# Fitting an antibody Fv to a RING domain

## The starting design

The target is a RING-type domain-containing protein from Haplochromini, possibly a single domain of it.

Target sequence: MAAASALVSEDSLLCPVCLSVFTKPVSIPCGHNFCMNCITDYWSTLSVLQCPLCKETFYTRPLLRVNPVIKC

Starting antibody Fv: VH: QVQLQESGPELVKPGASVKISCKASGYSFSRSAFSWVKQSNGKSLEWIGIINLLIDYTNYNQKFKGKATLTVDQASSTAYMQLNSLTSEDSAVYYCVRWSLDDYGAAYWGQGTTLTVSS VL: DIVLTQSPSSIYASLGERVTLTCKASQDIGYDLNWFQQKPGKSPKTLIYRTSNLADGVPSRFSGGGSGQDYSLTISSLEFEDIGIYYCLQLDSTPYTFGGGTRLEIK

Folding the sequences together gives this model.
């Protein structure tokens, strides 16, 4: 599935979790971006810390900082 | 242009299961997420859960875990919700709601499926 | 769970009148607030997404605003077709939750 490629080309302002314009955008270590609440909710509902898009796993919860450059 | 066609009304007995379908057309199915919403007494609205095809992720309202199961069939562009162990409290109108990257978070609503659970 | 409280519960207004509906969230939800309309006997139709953005095909007499915990929907000049129930919906945190609705009637 090439959904991540299409997302990057047109939808750089949209969170893939909520499918809406970013609110409080954060970057995680793989370089993908999500709303802070969206990635927090995603990790709270799963037993694994992974990127929603690329599925890269993390052993410790990444430190999340709002990235103002992505702000709409 | 987005259209959602839900399956028709259901009359079922307590204890049964039902599977409601939501056929989508218009935009790319794989760039979508589908939520299901329960409307009781023509008024009270509750979010049941969401299945997000873009990231292959399903999340449920805790109230509906074990009651509802969300699936999709990509070949037929159809989202499904199965409701188990039906009781009269499950009688409601059920809406499928489509979210898509192409709509910037604006939702499209199906026409609703009326479920009546009666002895 | 985030509680959305809509007021007033009912509005009776005249054609051409400016109408304002409110939705108050139990906590800060930023701009993650949608509005939708349900006409009698019909399925809901999205009006406003992300607090202030009009959905496709929605007349410009509708506008939305607010932030944090306090949101409003305004109809600048009421028309017959605007009869129905208006709901707010928060998309900040799961479970997503709805307001109780505001019924709009025309005198």
């Amino acid at each position: 599935m090439a959904a991540a490629s299409a997302l990057v080309s047109e939808d750089s302002l949209l969170c893939p979790v909520c499918l809406s314009v970013f609110t409080k955008p954060v970057s995680i270590p793989c370089g993908h971006n999500f709303c802070m609440n969206c990635i927090t909710d995603y990790w709270s509902t799963l037993s694994v810390l992974q990127c929603p898009l690329c599925k890269e796993t993390f052993y410790t919860r990444p430190l999340l900082r709002v990235n103002p450059v992505i702000k709409c | 242009q987005v259209q959602l066609q839900e399956s028709g009304p259901e009359l079922v007995k307590p204890g049964a299961s039902v599977k409601i379908s939501c056929k989508a057309s218009g935009y790319s199915f794989s760039r979508s997420a589908f939520s299901w919403v329960k409307q009781s007494n023509g008024k009270s609205l509750e979010w049941i859960g969401i299945i997000n095809l873009l990231i292959d992720y399903t999340n449920y309202n805790q109230k509906f875990k074990g009651k509802a199961t969300l699936t999709v069939d990509q070949a037929s562009s159809t989202a499904y919700m199965q409701l188990n162990s039906l009781t009269s409290e499950d009688s409601a109108v059920y809406y499928c709601v489509r979210w898509s990257l192409d709509d910037y978070g604006a939702a499209y609503w199906g026409q609703g499926t009326t479920l009546t659970v009666s002895s | 769970d985030i509680v959305l409280t809509q007021s007033p519960s009912s509005i009776y207004a005249s054609l051409g009148e400016r109408v304002t509906l409110t939705c108050k969230a139990s906590q800060d939800i930023g701009y993650d607030l949608n509005w939708f309309q349900q006409k009698p006997g019909k399925s809901p139709k999205t009006l406003i997404y992300r607090t202030s953005n009009l959905a496709d095909g929605v007349p410009s007499r509708f506008s939305g605003g607010g932030s944090g915990q306090d949101y409003s929907l305004t109809i600048s000049s009421l028309e017959f077709e605007d009869i129905g129930i208006y709901y707010c919906l928060q998309l900040d945190s799961t479970p997503y939750t709805f307001g109780g609705g505001t019924r709009l009637e025309i005198k």

All structures and outcomes here come from a structural model, so the effects are plausible predictions that no experiment has checked. H: and L: mark the antibody's heavy and light chains, and residues without a prefix belong to the target. Numbering runs sequentially along each chain rather than following an antibody scheme.

The Fv sits mainly on target loops. In CDR-H2, H:N52 hydrogen-bonds to the backbone of P16 and V17, H:L54 and H:I55 cover P16, and H:Y57 reaches the helix bearing Y42 and T45. CDR-H3 lies over L14 and L19, while H:R31 in CDR-H1 forms a salt bridge with D11. The light chain meets V21 through T23, along with N37 and D41.

Each variant is built from, and compared with, the best design so far, called the parent.

## The heavy-chain loops and CDR-L3

What does N to L at position H:52, in CDR-H2, do?

Result: The variant is a far poorer predicted binder. H:N52 offers an amide to the backbone of P16 and V17, and leucine has no side-chain group that can make those hydrogen bonds. The model finds no reliable placement for the variant, so it cannot show whether the lost bonds or leucine's shape are responsible.

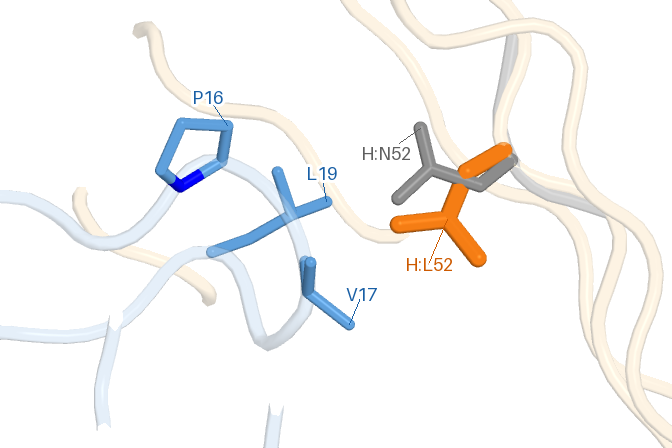
N to L at H:52 near P16, V17 and L19, with the old side chain gray, the new one orange and target residues blue. Each close-up shows one of several predicted models, with close polar atoms joined by dashes; the text counts only contacts that most of the models share.

How does CDR-H3 respond to S to G at position H:100 together with L to K at position H:101?

Result: Predicted binding is about unchanged, and the parent stays. Position H:100 only grazes L19 with either residue. H:L101 rests against L14 and L19, whereas lysine just brushes L19. Elsewhere, L:D92 gains a backbone hydrogen bond to N37, and L:R50 loses its bond to the V21 backbone. These shifts may offset one another, but the two mutations cannot be judged separately.

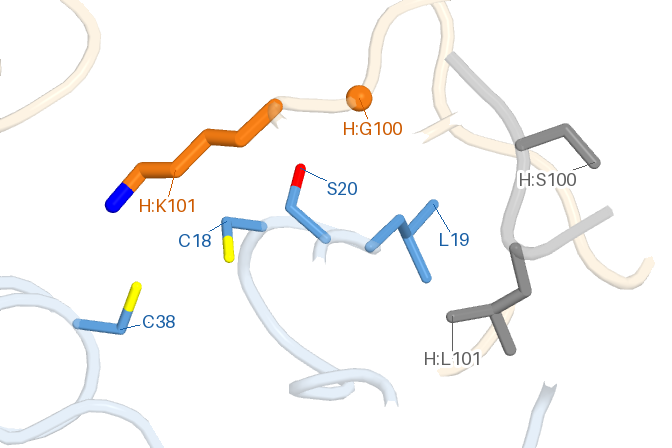
S to G at H:100 and L to K at H:101 near C18, L19 and S20, with the old binder laid onto the new pose.

What follows from I to L at position H:55, in CDR-H2?

Result: This is a poorer predicted binder. Both isomers touch the nonpolar cluster of P16, V17, P52 and L53, but leucine loses the backbone hydrogen bond to K55. New contacts from H:Y57 to T45 and from L:D92 to N37 do not compensate. Isoleucine branches at the beta carbon, next to the main chain, which may help position the loop for that bond.

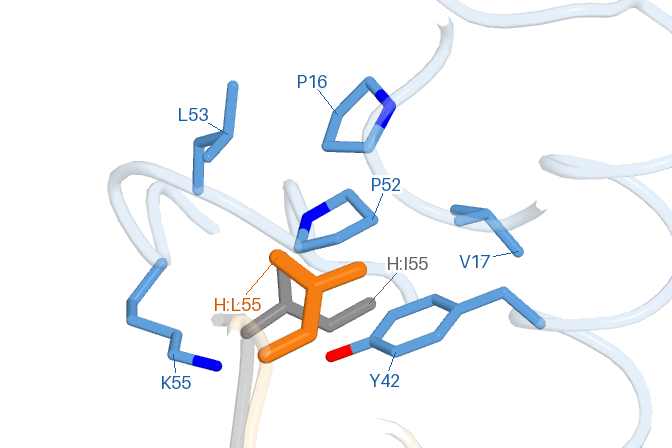
I to L at H:55 among P16, V17, P52, L53 and K55.

What about S to A at position L:93, in CDR-L3?

Result: The variant is a comparable predicted binder and is not kept. Serine only skims N37 and D41, and alanine makes no lasting contact. The hydroxyl appears to contribute little.

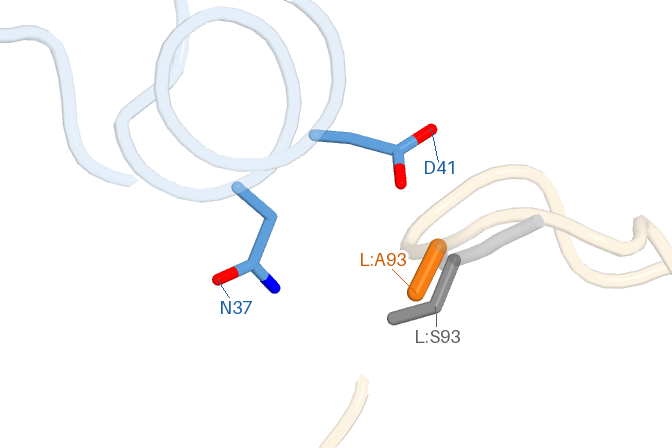
S to A at L:93 beside N37 and D41.

What happens with I to V at position H:55 plus Y to V at position H:104, in CDR-H3?

Result: The pair leaves predicted binding much the same, so the parent is retained. H:V55 no longer reaches L53, but keeps P16, V17, P52 and the backbone bond to K55, consistent with a role for beta branching. H:V104 touches L14, as tyrosine does. H:Y57 adds contacts with V17 and T45, and H:N59 with T45, while L:R50 loses its bond to the V21 backbone. The valines are tolerated together, though their individual effects are unknown.

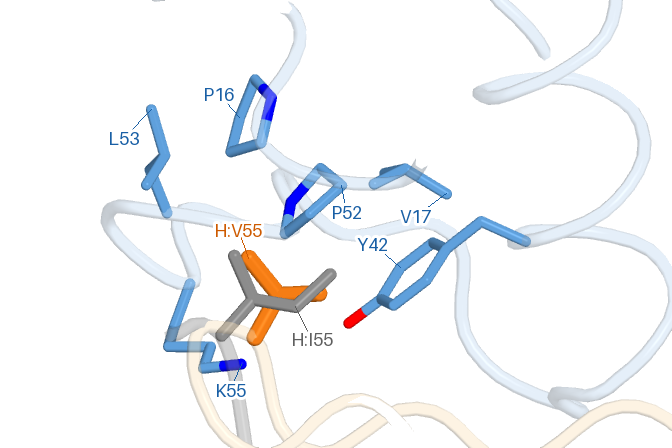
I to V at H:55 with P16, V17, P52, L53 and K55.

How does Y to K at position H:104 fare?

Result: It gives a better predicted binder and becomes the parent. The tyrosine lies against L14, whereas the lysine lies against E10, and H:I55 gains contact with Y42. A flexible, positively charged side chain plausibly suits a spot near an acidic residue, although no salt bridge is seen.

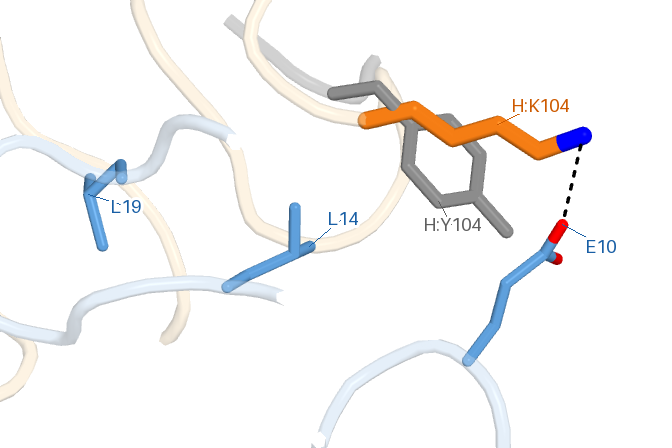
Y to K at H:104 near E10, L14 and L19.

## CDR-H2, CDR-H1 and the light-chain loops

With H:K104 in place, what does I to N at position H:55 do?

Result: A far poorer predicted binder emerges, with no dependable docking arrangement. The parent's isoleucine nestles among P16, V17, Y42, P52 and L53. Asparagine is similar in size but polar, and an amide probably gains little from these largely nonpolar neighbours in return for shedding its water.

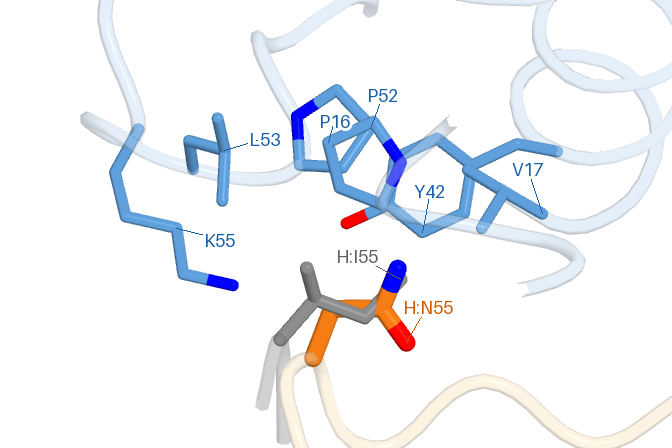
N replacing I at H:55 near P16, V17, Y42, P52 and L53.

What is the effect of I to A at position H:55 combined with R to L at position L:50, in CDR-L2?

Result: The combination is a much poorer predicted binder, and the model cannot settle on a complex. Alanine removes most of the side chain that fills the nonpolar cluster. L:R50 contacts S20 and V21, hydrogen-bonding to S20 and to the V21 backbone, which a leucine side chain cannot do. Either loss, or both, could explain the drop.

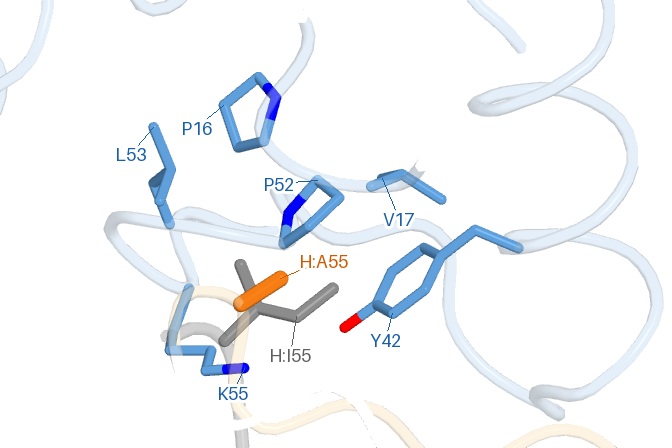
I to A at H:55 facing P16, V17, Y42, P52 and L53.

What comes of S to P at position H:32, in CDR-H1, with Y to G at position L:31, in CDR-L1?

Result: Again the variant is a far poorer predicted binder, and its placement is uncertain. In the parent, H:S32 has only a glancing contact with L19, and L:Y31 leans on T23. Proline restricts the backbone, while glycine loosens it and removes the aromatic ring. Altered loop shapes are a possible cause, but neither mutation can be singled out.

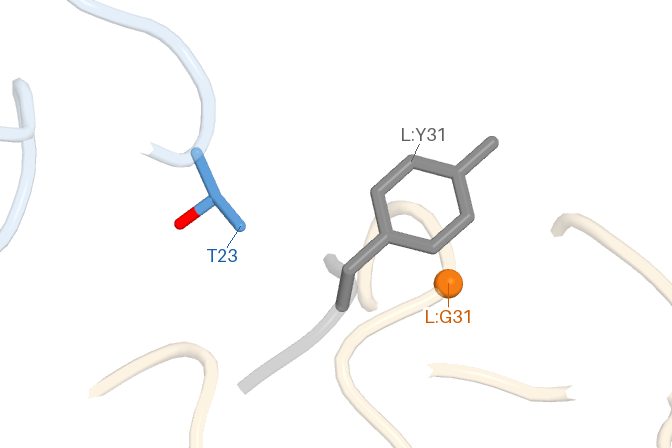
Y to G at L:31 beside T23.

How does the design take I to Q at position H:55?

Result: Glutamine makes a much poorer predicted binder, with no trustworthy pose. It is longer than asparagine but likewise ends in an amide. Two polar replacements with the same outcome suggest that the cluster around P16, V17 and P52 needs a hydrocarbon partner.

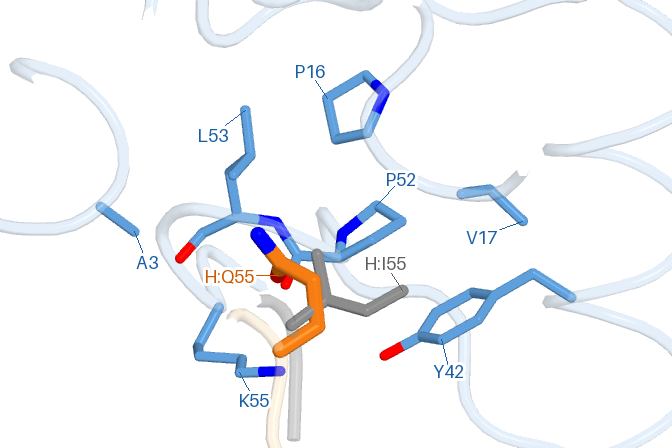
I to Q at H:55 near P16, V17, Y42, P52 and L53, with the variant laid onto the earlier design's pose.

## CDR-H3 and the neighbouring loops

What does L to S at position H:101 do?

Result: The variant is a poorer predicted binder. Leucine spans D11, L14 and L19 in this parent, while serine only grazes D11 and L14. L:D92 gains a backbone bond to N37, but that does not rescue the variant. Serine is probably too short to cover this surface. Lysine, tolerated earlier alongside H:G100, at least has a long aliphatic stem, although its sparse contacts do not explain the difference.

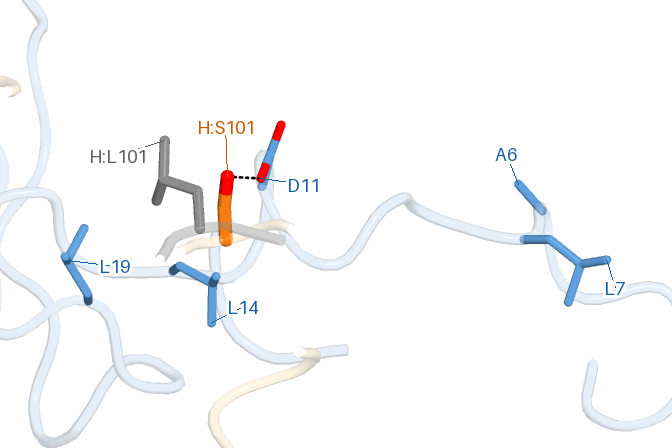
L to S at H:101 near D11, L14 and L19.

What does I to L at position H:55 do now that the parent carries H:K104?

Result: Once more, leucine yields a poorer predicted binder. It keeps P16, V17, P52 and L53 but loses Y42 and the backbone bond to K55, and H:Y57 loses its hydrogen bond to T45. The light chain gains a salt bridge from L:D92 to K24, a backbone bond from L:D92 to N37, and closer contact between L:T94 and D41. The same outcome in two backgrounds suggests that shape matters at H:55 as well as hydrophobicity.

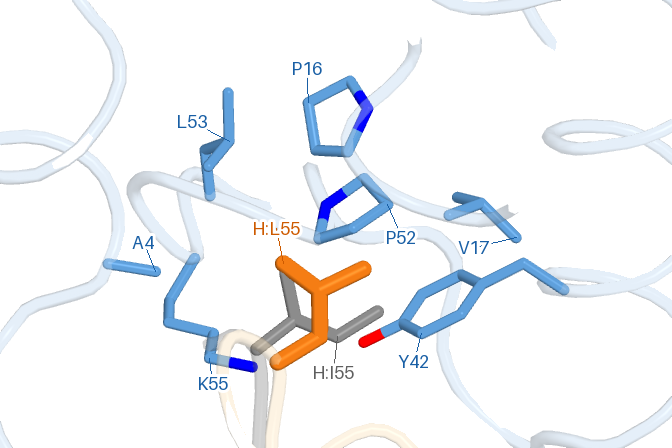
I to L at H:55 with P16, V17, Y42, P52, L53 and K55.

What happens with N to I at position H:52 and D to G at position L:92, in CDR-L3?

Result: Together they make a better predicted binder, and both pass into the new parent. H:I52 trades the hydrogen bonds to the P16 and V17 backbone for nonpolar contact with V17. L:G92 gives up the aspartate's hydrogen bond to N37 and only brushes that residue. H:L54 now reaches L7, and H:K104 touches L14 and makes a backbone bond to S20. Meanwhile, H:W99 loosens from L19 and H:L101 from D11.

The asparagine's bonds are therefore dispensable in this setting. Isoleucine may fit against V17 in a way leucine cannot, but the parent differs and L:92 changes too, so neither mutation earns the credit alone.

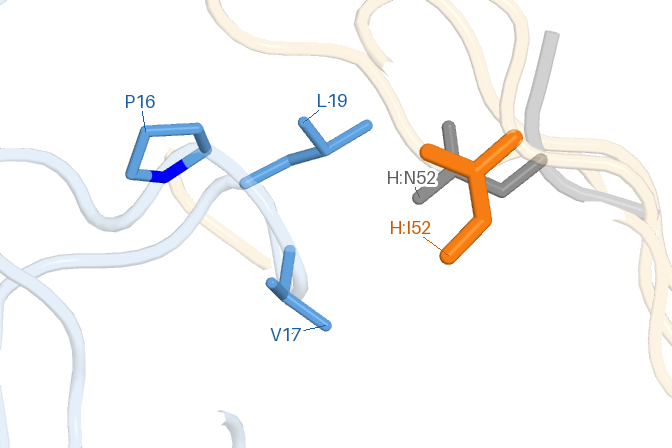
N to I at H:52 near P16, V17 and L19.

How does L to A at position H:101 fare in this parent?

Result: The mutation produces a poorer predicted binder. Leucine presses against L14 and L19, and alanine scarcely reaches either. Because alanine is nonpolar, the shortcoming it shares with serine is probably size.

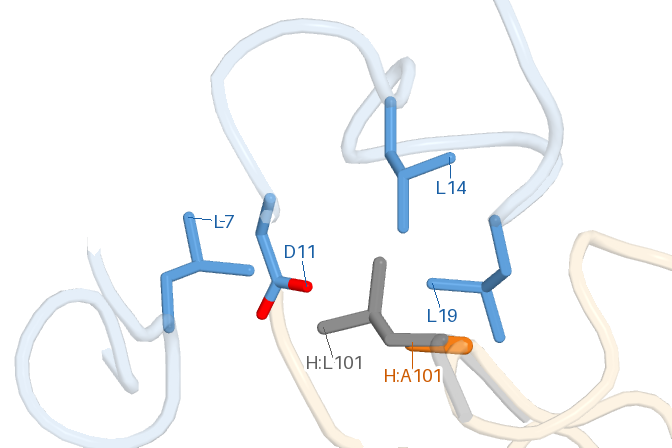
L to A at H:101 near L14 and L19.

What follows from W to R at position H:99, in CDR-H3?

Result: This variant is a better predicted binder and replaces the parent. The tryptophan is only in marginal contact with C18 and L19. Arginine hydrogen-bonds to the C18 backbone, and L:R50 gains contact with S20. A long, flexible hydrogen-bond donor seems to use this space better than a large ring that hardly engages the target.

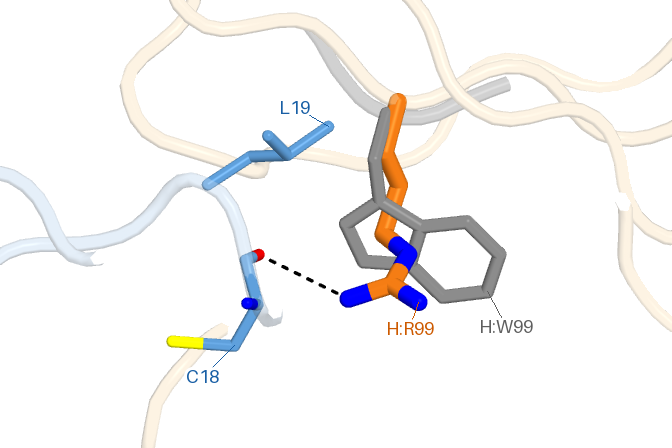
W to R at H:99 beside C18 and L19.

## The assembled interface

The best design overall carries H:I52, H:R99, H:K104 and L:G92. It is a far better predicted binder than the starting Fv, and the model is confident about its interface.

Final antibody Fv: VH: QVQLQESGPELVKPGASVKISCKASGYSFSRSAFSWVKQSNGKSLEWIGIIILLIDYTNYNQKFKGKATLTVDQASSTAYMQLNSLTSEDSAVYYCVRRSLDDKGAAYWGQGTTLTVSS VL: DIVLTQSPSSIYASLGERVTLTCKASQDIGYDLNWFQQKPGKSPKTLIYRTSNLADGVPSRFSGGGSGQDYSLTISSLEFEDIGIYYCLQLGSTPYTFGGGTRLEIK

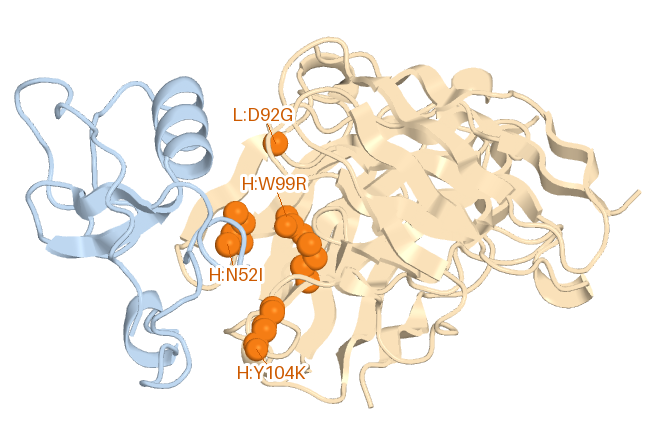
The whole final complex, with the target pale blue, the binder pale orange and side chains that differ from the start as orange spheres.

## What this target wants from a binder

The predictions favor a beta-branched, nonpolar residue at H:55, set among P16, V17, Y42, P52 and L53 with its backbone bonded to K55. Isoleucine is the best-supported choice, and valine is tolerated in one paired variant. Nearby, H:I52 meets V17, a substitution supported only together with L:G92.

Over L14 and L19, the predictions favor leucine at H:101, flanked by long, basic side chains. Arginine at H:99 reaches the C18 backbone, and lysine at H:104 lies against L14 with a backbone bond to S20.

The modelled interface also draws on H:R31 at A6 and D11, H:L54 at L7 and P16, H:Y57 at Y42 and T45, H:G105 at L19, L:R50 at S20 and V21, and L:T94 at D41. None of these is tested alone. Position L:93 appears to matter little.

The predictions argue against amides or leucine at H:55, small side chains at H:101, and leucine at H:52 in the starting background. They also disfavor pairing H:A55 with L:L50, or H:P32 with L:G31.